# Mutating a minibinder against a Tistrella DUF6314 protein

The surface this binder covers is a stretch of strands and loops on a DUF6314 domain-containing protein from Tistrella, where leucines and aromatic rings lie among charged side chains. The 72-residue starting minibinder pairs its first strand with a target strand and rests its second helix nearby.

Target sequence: MDAAAAFAGLAGAWRLAREIPDQGRMSGGAVFTPGDDRWALHYRETGTLELPDGRRLDVFRAYTWRLLGDGRIAIDFADGATPGARFVTLDFAADDAGGLQAADSHLCGADLYEASITLELPRAFTTDIRVRGPRKDYRAITRCHRP

Starting binder, the initial lead: MSKKFDDEKGFRFSYTNPKTGQTVRFEFPGPPNPDSEELKEIEKEIDKEPDEEAKEIAKYLLKLLYGASDNN

Co-folded model of the target and the binder:
Amino acid sequence: MDAAAAFAGLAGAWRLAREIPDQGRMSGGAVFTPGDDRWALHYRETGTLELPDGRRLDVFRAYTWRLLGDGRIAIDFADGATPGARFVTLDFAADDAGGLQAADSHLCGADLYEASITLELPRAFTTDIRVRGPRKDYRAITRCHRP
Amino acid sequence: MSKKFDDEKGFRFSYTNPKTGQTVRFEFPGPPNPDSEELKEIEKEIDKEPDEEAKEIAKYLLKLLYGASDNN
């Protein structure tokens, strides 16, 4: 599967489950919808985060995923203050399990975000984000499957 | 007519207190991450929240997202 086919295969709705070890779990949905041009998909997720003590809150996050001219896939922050700051750029290649995998890191001040994304399209994809810094050390593992 | 989605802002959370039915919303800044002075300002705003459970959740999230120190 080439990058363009993989990118197109992300479109539409997904069921989302996220584990943040020792910090909580989230369940909900994610959707990729067409972005401002043919090379972009708006990513939106919503769900319920359950804290370790059982309290629940609703959460929302947004990103823009973009297919680049060289076949890499960028994920940009979708904050309203400044358009399109880059989170990661992903060069997907075949993995040992017959899917596609990519990894990249993002340095935000003293905090290092290490992203690993696995695509098992059309059925599933997984993101694994590790955050390490002077006062941070957590991991968020997100699994998305077709409804 | 389709509903307009205006959810371009990054980090939003809401907590509905089961005892009161009231919803408290938290908006945290996206990148770049807040510096120590901005974190203090955010903590001050959270401290104004009269719902003690919502306040506790907001402080927990601030620490999780940005690594805020307990020794302000």

All structures and mutation effects here are inferred from computed predictions, not measured.

## Y60K

How does the Y60K mutant stack up against the current lead on binding?

Result: Roughly level, by prediction. In the binder's second helix, Y60 hydrogen-bonds to target Q23 and leans on target L51. Lysine instead forms a salt bridge with target D53, close to the like charge of target R55. The gains and losses may cancel, and tyrosine stays.

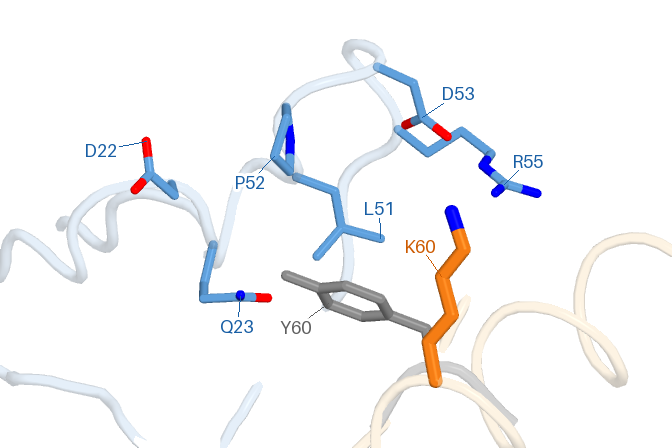
Y60K, with the old side chain gray, the new one orange, and target residues including Q23, L51, D53 and R55 blue. The close-ups each come from a single predicted structure, whose polar contacts are dashed; the discussion ignores those that don't recur across predictions.

## E8K+R12I+Y66F

True or false: with E8K+R12I+Y66F, binding falls below that of the current lead?

Result: True, it is predicted to bind less well. The mutant cannot be placed reliably on the target. E8K reverses a loop charge that pairs with target R44, R12I alters a strand residue lying against target F60, and Y66F removes a hydroxyl near target K136. Any of them could contribute.

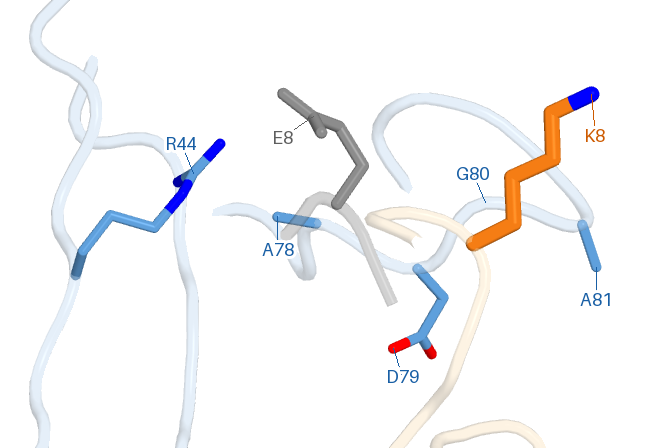
E8K laid onto the earlier design's pose, near target R44, D79 and G80.

## K9L+S14V+S69Y

Does K9L+S14V+S69Y outperform the current lead at binding?

Result: No, it is predicted to underperform. Beforehand, binder S14 pairs backbone to backbone with target D58, while binder loop residues K9 and S69 only graze the surface. All three replacements are more hydrophobic, but no dependable bound arrangement emerges to explain the loss.

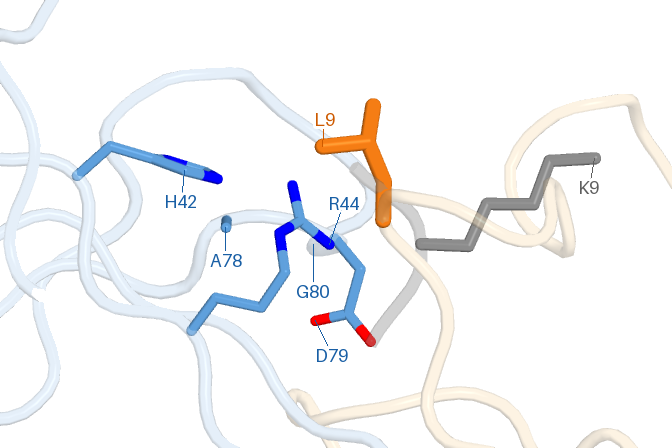
K9L with target H42, R44, A78, D79 and G80.

## P31A

Is P31A harmful or helpful?

Result: Helpful, with a large predicted gain, and the mutant becomes the current lead. This binder loop position keeps its contact with target F77 and adds a backbone hydrogen bond to target D79. Binder G30 also bonds to that aspartate, binder G10 pairs with target A62, and binder P32 reaches target F77, though binder F13 loses target L57. Proline restricts the backbone and lacks an amide hydrogen, so removing it probably lets the loop settle against the target.

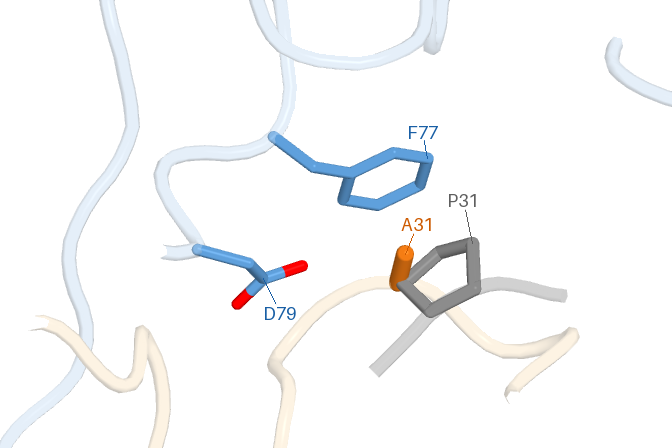
P31A beside target F77 and D79.

## Y60F

Is the Y60F mutant a stronger binder?

Result: No, it is modelled as weaker than the current lead. Without its hydroxyl, the ring touches target Q23 and L51 but cannot hydrogen-bond to the glutamine. That is an incomplete explanation, since lysine gives up the same bond at no apparent cost.

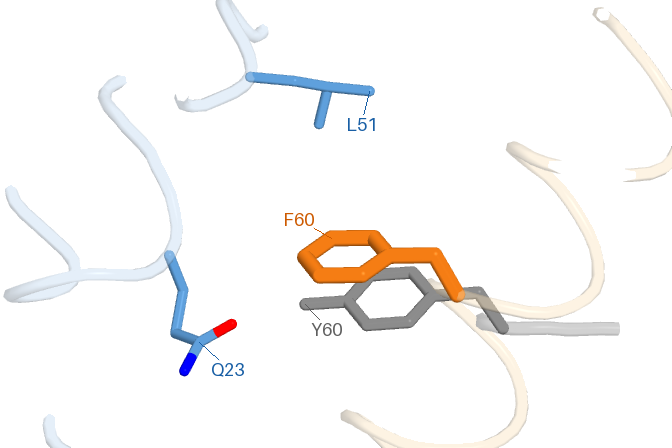
Y60F beside target Q23 and L51.

## Y60T

How does Y60T compare with the current lead on binding?

Result: Far behind it in the prediction. Tyrosine's bond to target Q23 gives way to an uncertain placement of the whole binder. Threonine is shorter than tyrosine, phenylalanine or lysine, and its branching suits helices poorly, so both reach and helix stability may suffer.

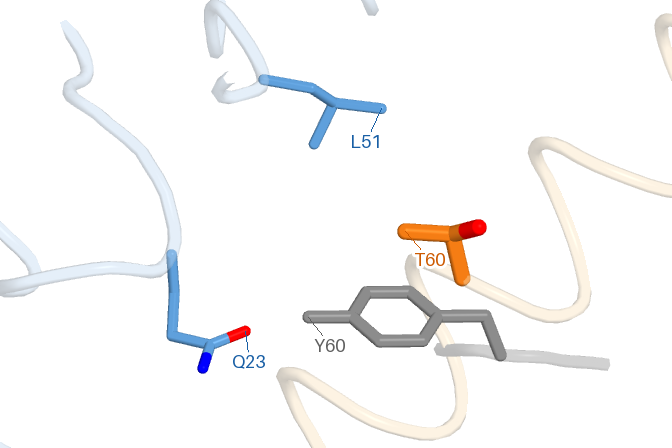
Y60T with target Q23 and L51.

## P29E+L65K+A68H

True or false: P29E+L65K+A68H binds less well than the current lead?

Result: True, and the computed loss is large. The original residues make only glancing contacts: binder P29 with target D79, binder L65 with target R61, Y113 and K136, and binder A68 with target R135. The new glutamate and lysine could each meet like charges, but the mutant has no trustworthy docking to confirm this.

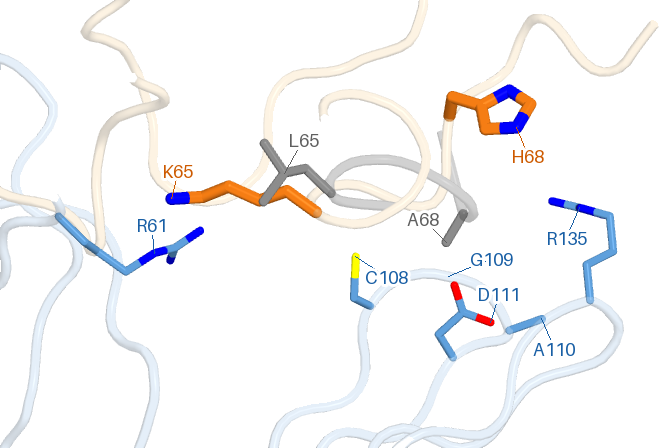
L65K and A68H laid onto the earlier design's pose, near target R61, C108 and R135.

## L65F

Does the L65F mutant outperform the current lead?

Result: Yes, it is expected to bind better, and L65F is carried forward. Where leucine in the second helix only skims the target, phenylalanine nestles against target I20 and Y138. The larger ring plausibly fills a hydrophobic patch that leucine cannot span. Meanwhile, binder F13 replaces binder Y15 against target L57.

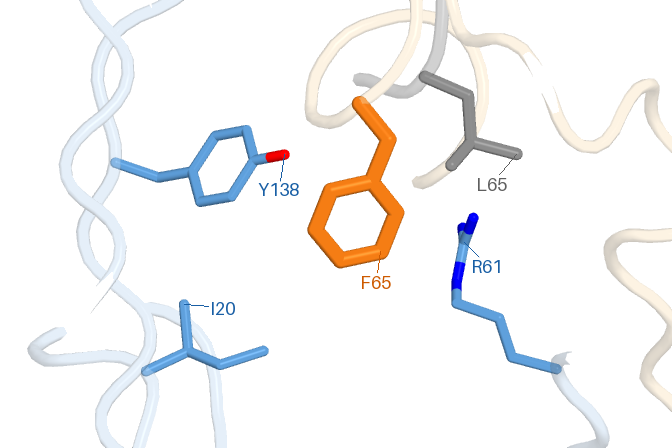
L65F among target I20, R61 and Y138.

## F65W

Does F65W help or harm?

Result: It harms predicted binding greatly. Tryptophan keeps target Y138 and gains a backbone hydrogen bond to target K136, but loses target I20, while binder L64 comes away from target Y138. The double ring seems too bulky for a space that suits phenylalanine.

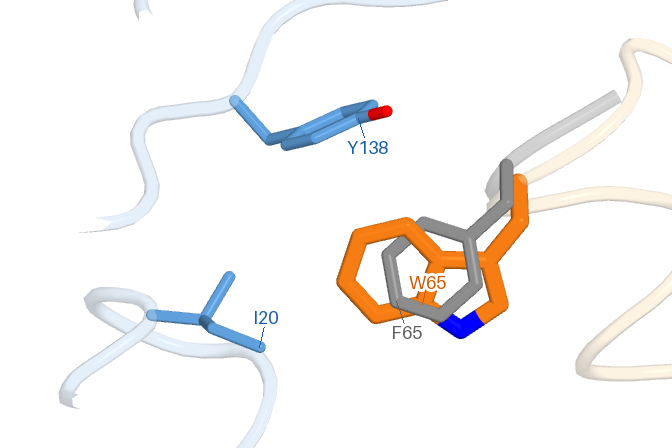
F65W beside target I20 and Y138.

## F13W+P29E+Y60S

Is F13W+P29E+Y60S a stronger binder?

Result: No, it is predicted to be far weaker. Its position on the target is unresolved, so the causes are conjecture. F13W enlarges a strand residue seated on target L57 and V59, P29E brings an acid near target D79, and Y60S removes the ring that reaches target Q23 and L51.

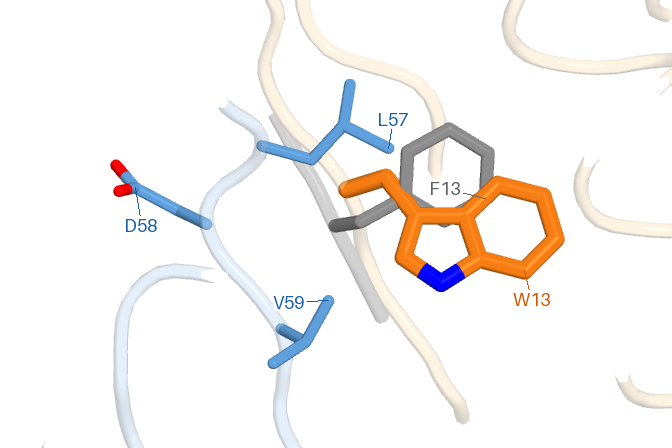
F13W with target L57, D58 and V59.

## A31W

Where does A31W stand against the current lead?

Result: About level in computed binding, so alanine stays. Both side chains rest on target F77, although the mutant loses backbone hydrogen bonds from binder G10 to target A78 and from binder G30 to target R61. Tolerance of such different sizes suggests that P31A works mainly by removing proline.

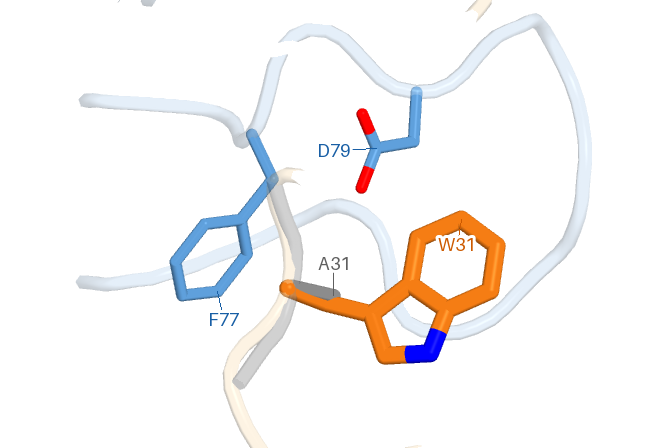
A31W beside target F77 and D79.

## E8S+E27S+Y60F

True or false: with E8S+E27S+Y60F, the binder no longer matches the current lead's grip on the target?

Result: False; it is predicted to bind better, and all three mutations are carried forward. Binder S8 gives up the salt bridge to target R44 but keeps its backbone pairing with target G80. Position 27, in the binder's second strand, has no lasting target contact before or after. Binder F60 retains target L51 without the bond to target Q23. These contacts do not explain the gain, and no single mutation can take the credit.

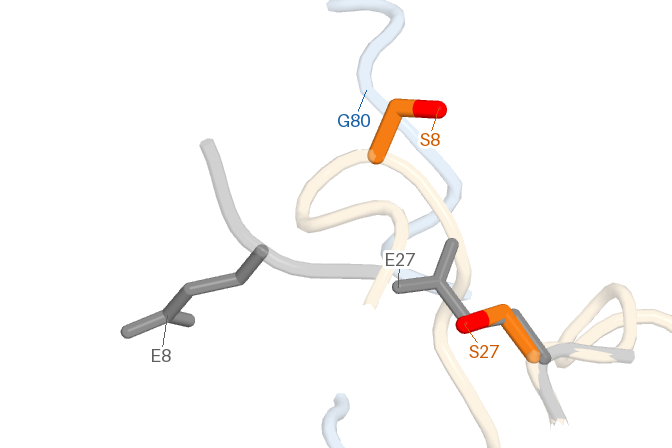
E8S and E27S with target G80, the old binder laid onto the new pose.

## F11G+G30Y+L64S

Does F11G+G30Y+L64S outperform the current lead?

Result: No, its modelled binding is far poorer. Binder Y30 gains contact with target R61, F77 and D79. However, F11G strips a ring from target R61, and L64S leaves little contact with target Q23 and Y138. Binder S8 and G10 also lose backbone hydrogen bonds. The losses seem to outweigh the gains, which include new contacts from binder F5 and D7.

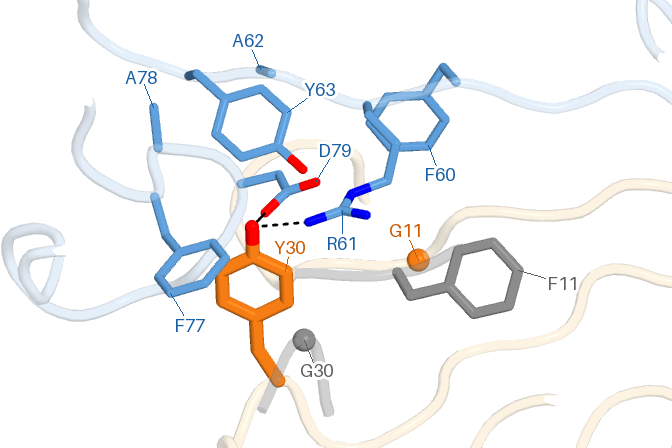
G30Y and F11G near target F60, R61, F77 and D79, the old binder laid onto the new pose.

## R12F

Is R12F helpful or harmful?

Result: Harmful, according to the prediction. Either residue in the binder's first strand pairs with the backbone of target F60 and lies against that residue. The mutant even adds contacts elsewhere, with target A78 and L57, so the contacts leave the preference for arginine unexplained.

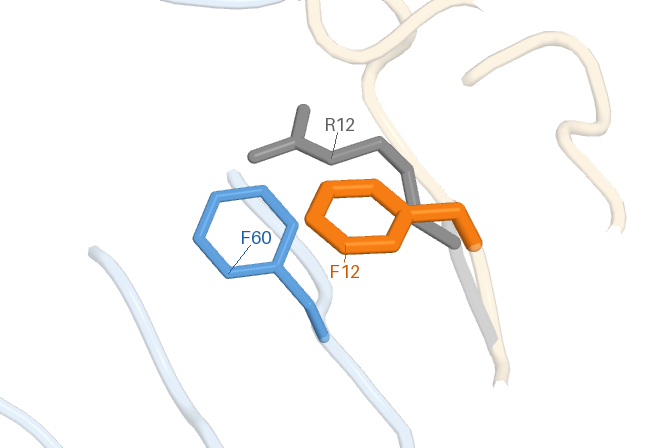
R12F beside target F60.

## Y66D

Does Y66D make a stronger binder?

Result: No, predicted binding is weaker. Both residues, at the end of the binder's second helix, merely brush target K136, and aspartate forms no salt bridge with it. Backbone hydrogen bonds from binder P32 to target K136 and from binder G67 to target R135 disappear while other contacts form, so the cost may be indirect.

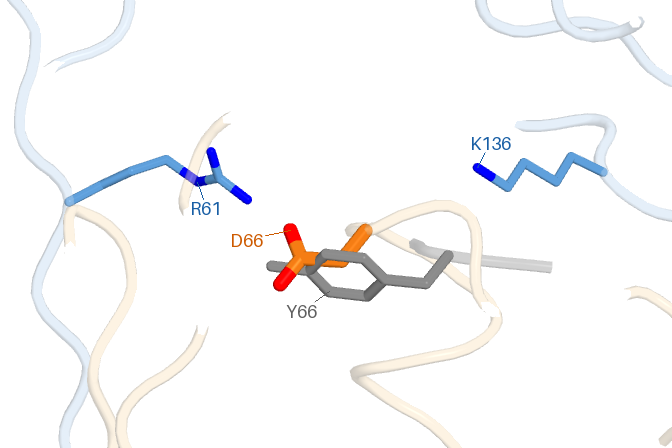
Y66D with target R61 and K136.

## K9Y+F65W+Y66I

How does K9Y+F65W+Y66I stack up against the current lead?

Result: Far behind in expected binding. Binder positions 9 and 66 stay at the fringe of the interface, while binder W65 holds target I20 but loses target Y138. Tryptophan again engages only part of phenylalanine's patch. Its large penalty alone makes it the likeliest cause, though the other mutations may contribute.

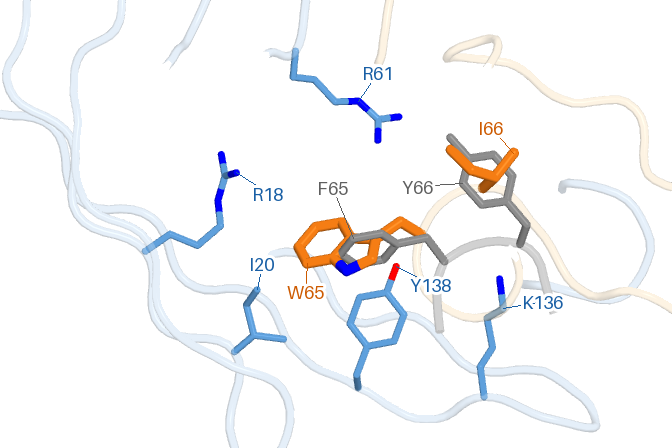
F65W and Y66I among target I20, R61, K136 and Y138.

## F60Y

True or false: F60Y leaves the binder weaker than the current lead?

Result: False; it is predicted to bind about as well, and phenylalanine stays. Tyrosine keeps target L51 and hydrogen-bonds to both the side chain and backbone of target Q23, to no clear benefit. This suggests that the gain from E8S+E27S+Y60F comes from one or both serines, and that the hydroxyl's value depends on the surrounding sequence.

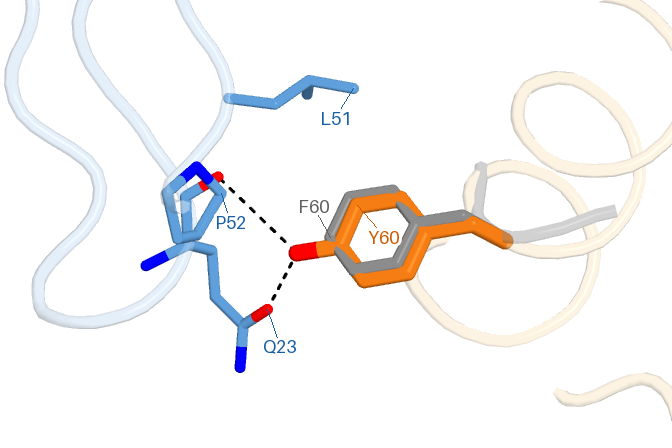
F60Y with target Q23, L51 and P52.

## L64F

Does the L64F mutant outperform the current lead?

Result: No, it underperforms in the prediction. Like leucine, the ring sits against target Q23 and Y138, but its helix neighbours pay: binder F60 loses target L51, and binder F65 loses target I20 while gaining a backbone bond to target K136. Extra bulk may nudge the helix out of place.

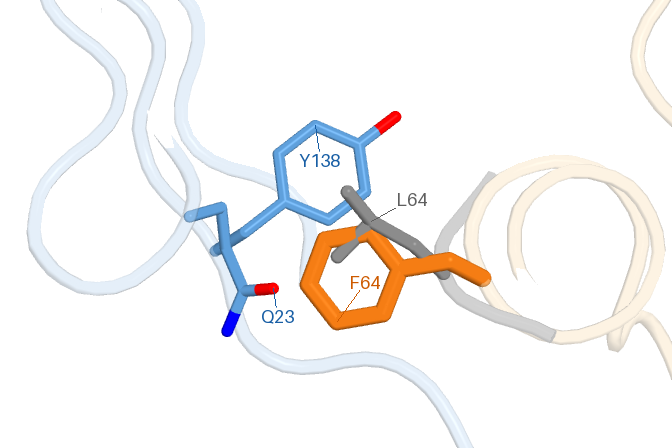
L64F beside target Q23 and Y138.

## E8S+E27S+P31A+Y60F+L65F

The best design overall carries these five mutations. It has a confidently modelled interface and is predicted to bind far better than the start.

Final sequence: MSKKFDDSKGFRFSYTNPKTGQTVRFSFPGAPNPDSEELKEIEKEIDKEPDEEAKEIAKFLLKLFYGASDNN

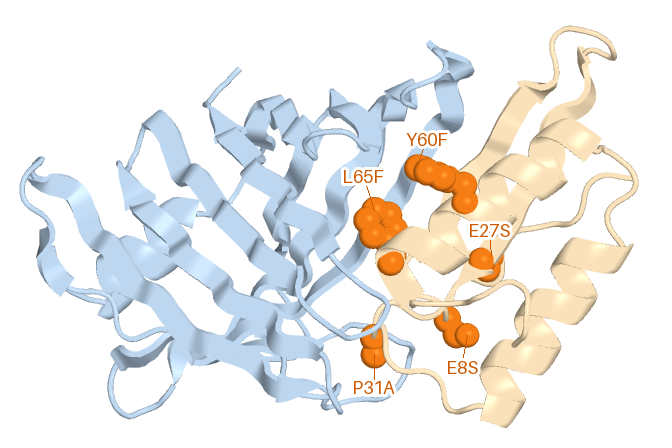
The whole final complex, with the target pale blue, the binder pale orange, and side chains that differ from the start as orange spheres.

What does this target want from a binder?

The predictions favor a strand whose backbone, at binder R12 and S14, pairs with target F60 and D58. Aromatic binder F11 covers target R61, and binder F13 covers target L57 and V59. Binder position 31 does better without proline: alanine or tryptophan can sit on target F77, with the loop backbone bonding to target D79.

Along the binder's helix, they favor carefully sized hydrophobic side chains: leucine at 64 against target Q23 and Y138, and phenylalanine at 65 spanning target I20 and Y138. Binder position 60 accepts phenylalanine or tyrosine against target L51 once serines occupy binder positions 8 and 27, a pair worth keeping although its role is unexplained.

They disfavor binders with threonine at 60, phenylalanine at 12 or 64, tryptophan at 65 or aspartate at 66. An added contact is no guarantee of better predicted binding, so each mutation is best judged together with what its neighbours lose.